The target was a DUF3850 domain-containing protein from Photobacterium: MDTLLTQLERRFIYLRYTGACNVMTDNKKETDVWHVVKTKYEFFNAVISGDKRFEIRKDDRDYRVGDFLSQNELSCDGLITGRSVVHQIIYKLEATAETNSYGLLSGFCILGLSDEITRNFK

The starting design was a 65-residue minibinder: GREKKEAIVARLDPNGTSEENKDILLELRNSSSKITDRQKKSVYRAIEEGDHAVSILEMILFMMQ

The predicted pose of the binder on its target:
């Protein structure tokens, strides 16, 4: 049985090798942050289907374009299920007077997401 | 290197909370000179928010690359 470290690191190597892509080598910068967040199962299902490529979040984690977003599924009871999916943040819409007029509340942002980079379903 | 990381990770309880694993997660974060202050803050924030411990481990390993 492989150790936890080996299992997790193998996923990063596999992604690079299979060309799912050179995300680890081509798009990742040393300063990029991998954000870990929780996502309710209804929204999570839409994300993994590919239908939902955006997130509305409190703007309290210094999200930046180029960073990575790991979404961790919550069950209907609010418990971590162990399923996760990762995208790169490719766009950030910030709250301003103009976007407030479109309904984006102060203190929130909308994150535009890349194609799925990886998933971990156990 | 690898042996040090393996020893730290081996102590993590994958079924435990991020608070229960906090010292281990921070030890791993602090074992790397490559992680920036911004990245260090993001790890601490994820622990404070009670995010999934194994996902935070993945976060740290990714940023150490």

The site combined a helical surface of the target (Leu4, Leu5, Leu8, Glu9, Phe12), strands bearing Trp34, Val36 and Lys38, and charged loops around Thr31 and Arg61. The binder met it mainly with helices 1, 3 and 4. All structures and effects of substitutions were computed, not measured. Each trial altered the parent sequence, meaning the best design up to that point.

In trial 1, Asp51His increased predicted affinity. The aspartate, in the binder loop before helix 4, had formed salt bridges with target Lys38 and Arg61. Histidine instead lay along the target strand from Val36 to Lys38, while binder Glu49 paired with Arg61 and the binder's Gly50 backbone hydrogen-bonded to Lys38. A better-seated loop probably outweighed the lost charge, and the substitution was kept.

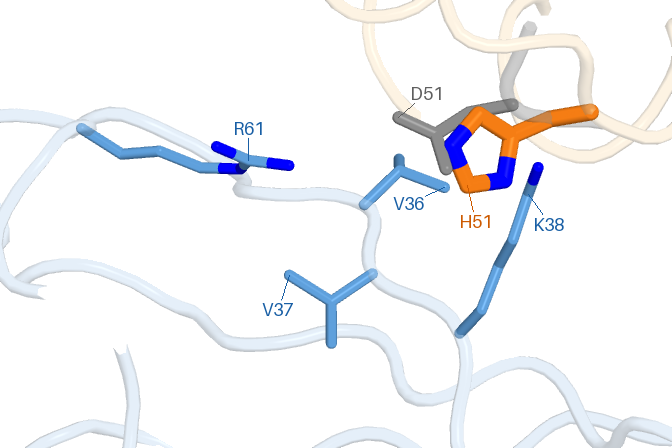
Asp51His with target Val36, Val37, Lys38 and Arg61, showing the old side chain in gray, the new in orange and target residues in blue. The close-ups each come from a single predicted structure, whose polar contacts are dashed; only those that persist from model to model count as bonds in the text.

Trial 2, Gln65Pro, left predicted affinity about the same. The binder's last residue gave up its contact with target Phe12, which suggested that this contact contributed little. The parent sequence kept glutamine.

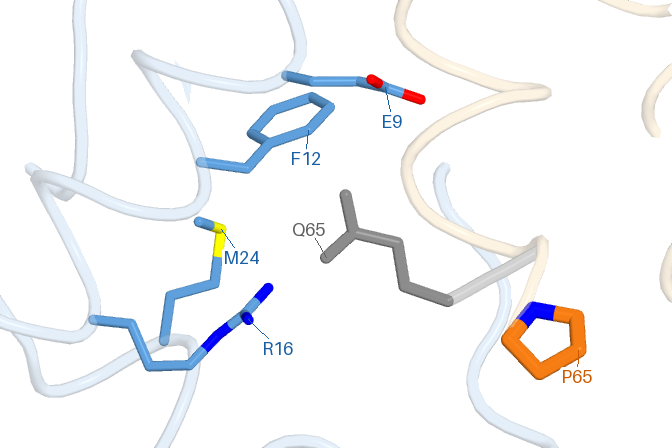
Gln65Pro with target Glu9, Phe12, Arg16 and Met24.

In trial 3, Arg45Gln had a neutral predicted effect and was not adopted. This helix 3 arginine had hydrogen-bonded to the backbone of target Asp60, but sat beside the positive target Arg61. Glutamine only grazed Asp60, so losing the bond and relieving the repulsion may have cancelled out.

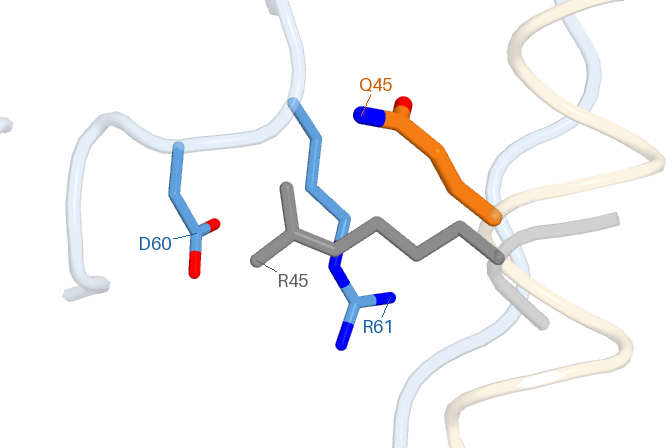
Arg45Gln with target Asp60 and Arg61.

Trial 4, Gln39Glu, ranked worse. From helix 3, glutamine had hydrogen-bonded to the target backbone at Glu30 and Asp32 and rested against Thr31; glutamate hardly engaged that loop. A carboxylate cannot donate hydrogen bonds as an amide does, and the acidic loop may also have repelled it.

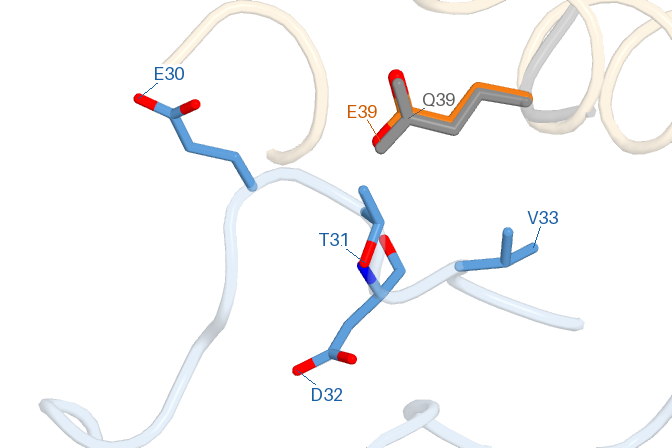
Gln39Glu with the target loop from Glu30 to Val33.

With Arg45Ser in trial 5, predicted affinity was essentially unchanged, and the parent sequence stayed. Serine made no lasting contact with the target, again suggesting that arginine's interactions with target Asp60 and Arg61 brought little net benefit.

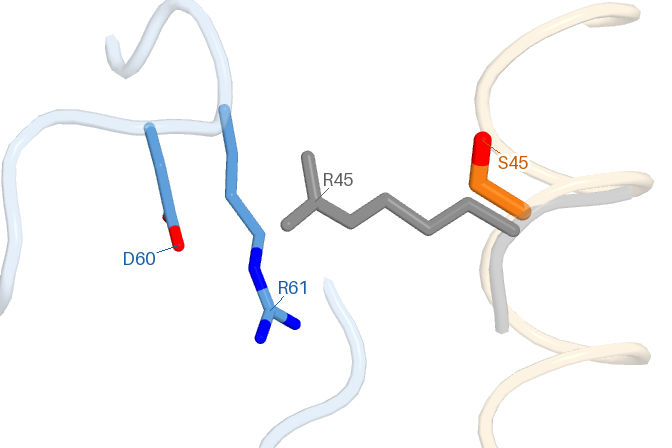
Arg45Ser with target Asp60 and Arg61.

In trial 6, Leu61Ala decreased predicted affinity. The helix 4 leucine had nestled against target Leu5 and Leu8. With alanine the binder shifted, position 61 met target Leu15, and binder Arg2 and Lys5 lost their salt bridges to target Glu9. Leucine's bulk apparently helped hold the helices in register.

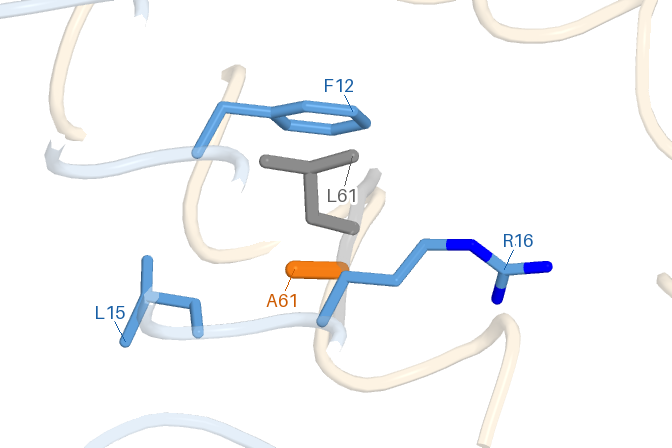
Leu61Ala with target Phe12, Leu15 and Arg16, the old binder overlaid on the new pose.

Trial 7, Arg38Val, had a negative predicted effect. From helix 3, arginine had bonded to the backbone of target Thr31 and Asp62 and formed salt bridges with Asp62 and Asp67. Short, uncharged valine kept none of this. The network seemed to be worth the cost of placing a positive charge near target Arg64.

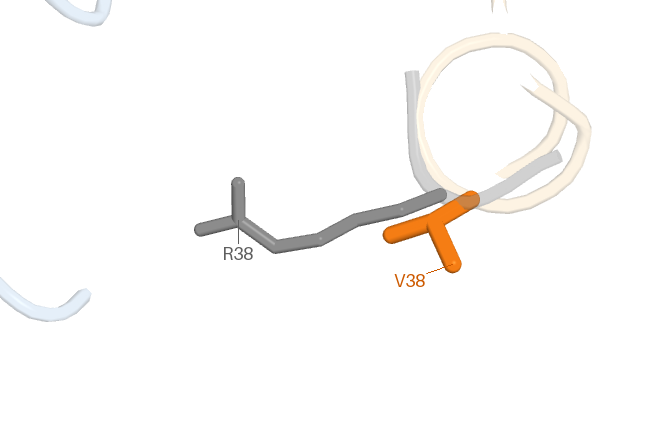
Arg38Val, the old binder overlaid on the new pose, with no target residue near enough to draw.

For Phe62Leu in trial 8, predicted affinity was lower. The ring on helix 4 had sat among target Phe12, Met24, Lys28, Trp34 and Phe68, whereas leucine reached only Phe12 and Trp34. Although still hydrophobic, it probably left this pocket underfilled.

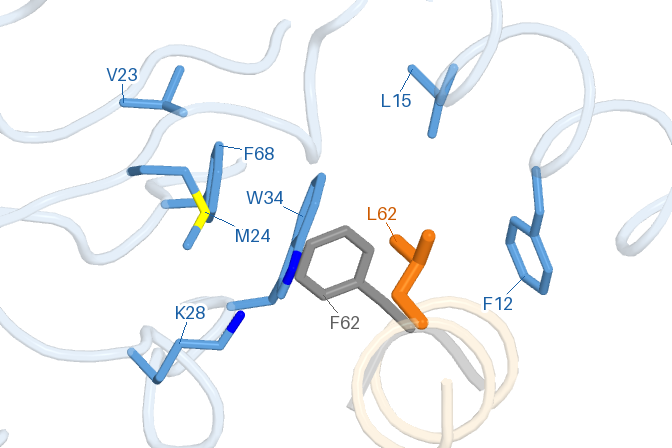
Phe62Leu with target residues including Phe12, Met24, Lys28, Trp34 and Phe68.

Trial 9, Arg45Glu, ranked better and became the parent sequence. Glutamate gave up the hydrogen bond to target Asp60 but stayed against target Arg61, now with the opposite charge. No salt bridge was modelled. Still, since uncharged glutamine and serine had made no difference, electrostatic attraction explained the gain better than removal of arginine alone.

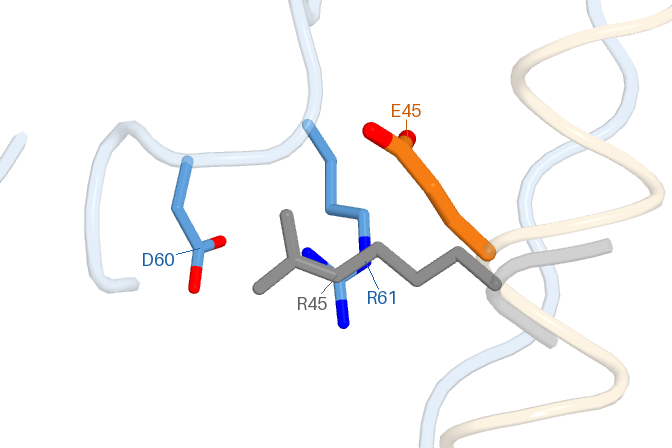
Arg45Glu with target Asp60 and Arg61.

In trial 10, Met63Ile decreased predicted affinity sharply. Methionine on helix 4 had lain against target Val33 and Trp34, while isoleucine only brushed Asp32 and Trp34. Isoleucine branches close to the backbone, and it probably lacked the reach and flexibility to follow this surface.

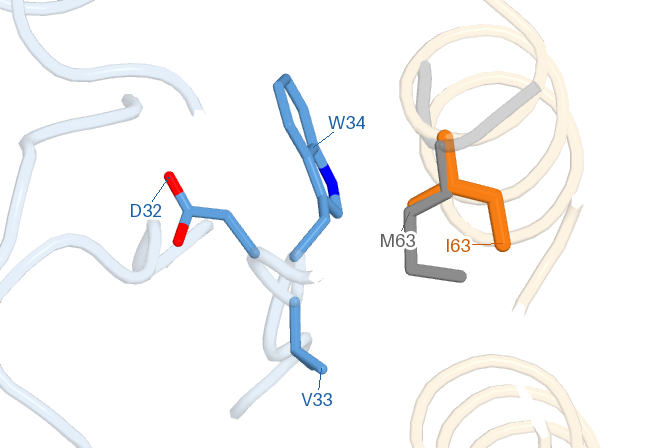
Met63Ile with target Asp32, Val33 and Trp34.

Trial 11, Gln39Arg, ranked far worse. Arginine preserved the hydrogen bonds to the target backbone at Glu30 and Asp32 and added one at Lys29. However, it no longer rested on target Thr31, and binder Met63 lost target Val33. The longer side chain may have disturbed local packing, though the contacts did not explain so large a drop.

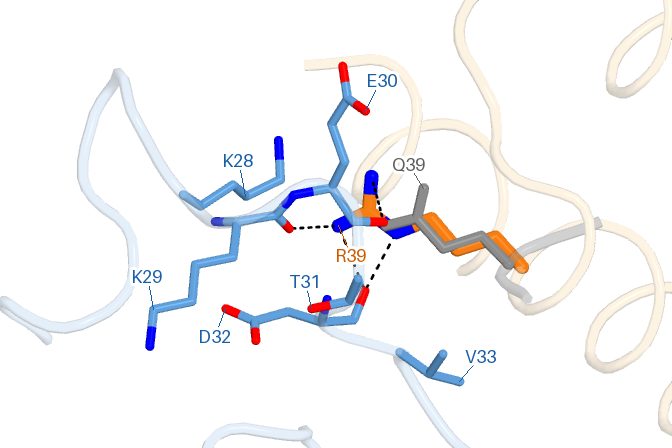
Gln39Arg with the target loop from Lys28 to Val33.

The predicted effect of Met59Trp, in trial 12, was strongly negative. On helix 4, tryptophan retained methionine's contacts with target Trp34 and Val36 and added Val33. Meanwhile binder Thr36 and Gln39 came away from target Thr31, and binder Glu45 from target Arg61. The bulky ring may have wedged neighbouring parts of the interface apart.

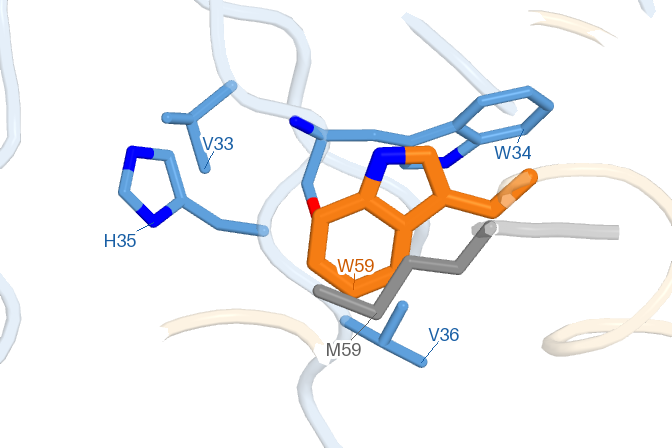
Met59Trp with target Val33, Trp34, His35 and Val36.

In trial 13, Ser42Val gave much lower predicted affinity. The helix 3 serine had scarcely reached target Val33, and valine made firmer contact. Yet binder Thr36, Glu45 and Phe62 lost target Thr31, Arg61 and Lys28, respectively, suggesting too little room for a branched side chain.

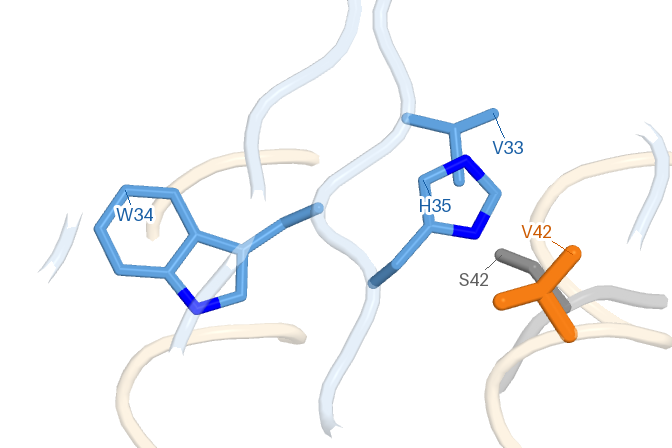
Ser42Val with target Val33, Trp34 and His35.

Trial 14, Ile56Asn, ranked far worse. The helix 4 isoleucine had only light contact with target Val36, but with asparagine the binder could not be placed reliably, leaving no new contacts to interpret. One possibility was that a hydrophobic residue here supported the binder's own fold.

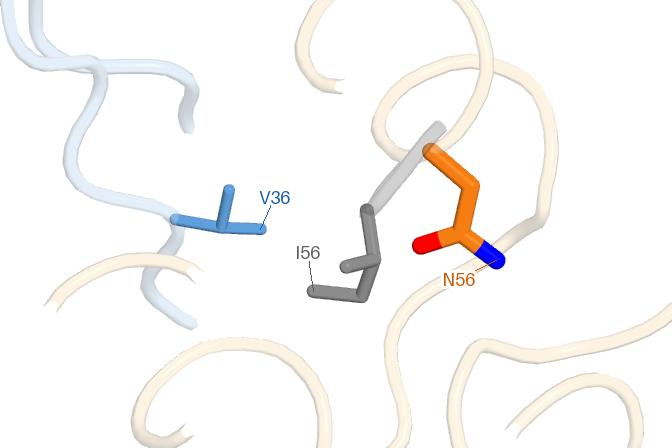
Ile56Asn with target Val36.

For Met59Ala in trial 15, predicted affinity was higher, and the substitution entered the parent sequence. Alanine kept target Trp34 and let go of Val36, so no added contact accounted for the gain. Taken with the tryptophan result, this suggested a tight spot where a small side chain let helix 4 settle more easily.

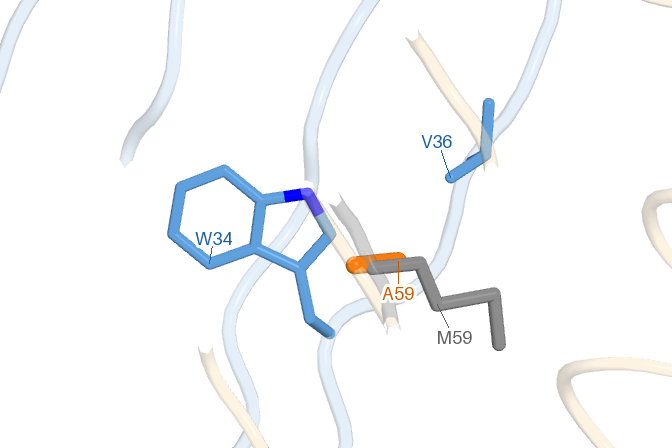
Met59Ala with target Trp34 and Val36.

In trial 16, Val9Tyr greatly decreased predicted affinity. Valine on helix 1 had fitted against target Leu4 and Leu5, whereas tyrosine found no stable partner. Binder Arg2, Lys5 and Glu6 also lost contacts with target Leu5, Glu9 and Thr3, respectively, as though the large ring had dislodged this end of the helix.

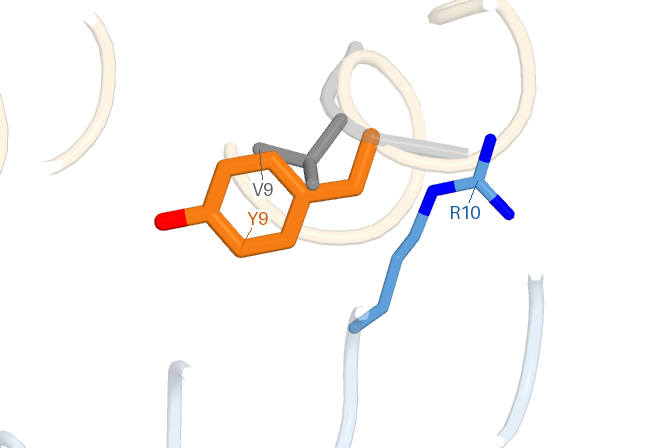
Val9Tyr with target Arg10, the old binder overlaid on the new pose.

Trial 17, His51Leu, had a large negative predicted effect. Leucine still lay along target Val36 to Lys38 and reached Asn72, but it lacked histidine's hydrogen bond to the Val36 backbone and its contact with Ile80. The bond from binder Gly50 to target Lys38 also disappeared. The position apparently needed a polar ring more than hydrophobic bulk alone.

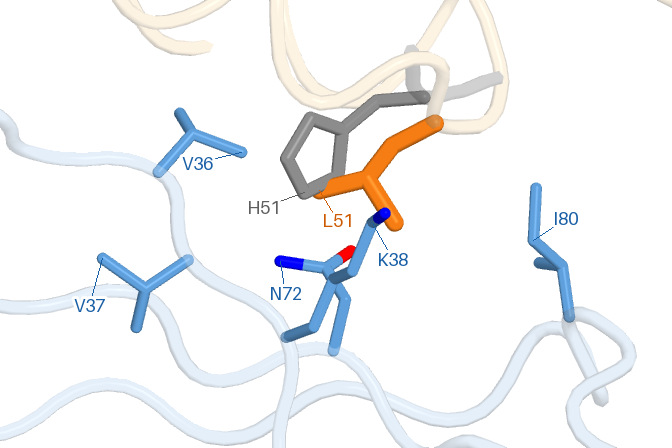
His51Leu with target Val36, Val37, Lys38, Asn72 and Ile80.

The best design carried Asp51His, Arg45Glu and Met59Ala, had a confidently predicted interface, and ranked far better than the start: GREKKEAIVARLDPNGTSEENKDILLELRNSSSKITDRQKKSVYEAIEEGHHAVSILEAILFMMQ

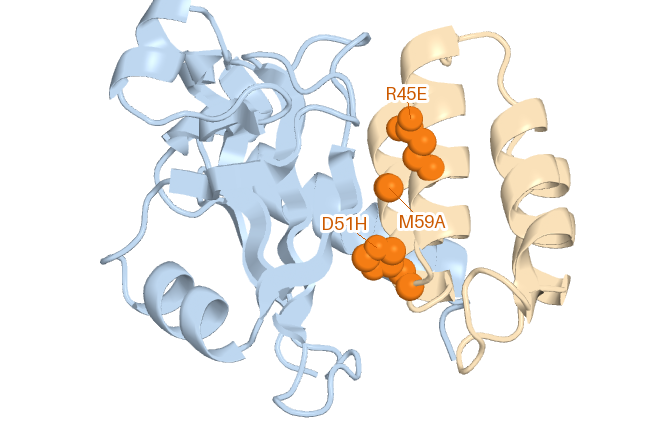
The final complex, with the target in pale blue, the binder in pale orange and side chains that differ from the start as orange spheres.

Overall, the predictions favored a binder with closely fitted hydrophobic side chains: compact Val9 and larger Leu61 against the target's helical leucines, aromatic Phe62 in the pocket by target Phe12 and Trp34, and flexible Met63 over target Val33 and Trp34. Binder Ile56 also mattered despite its light contact. Among polar positions, they favored Arg38 facing target Asp62 and Asp67, the neutral amide of Gln39 at the target's Glu30 to Asp32 backbone, acidic Glu45 beside target Arg61, and His51 both packing and hydrogen-bonding along the target strand.

The changes to avoid were added bulk at binder positions 9, 42 and 59, smaller side chains at 61 and 62, branching at 63, either charge at 39, and aliphatic replacements at 38 and 51. Extra contact at one residue did not ensure higher predicted affinity, particularly when its neighbours lost theirs.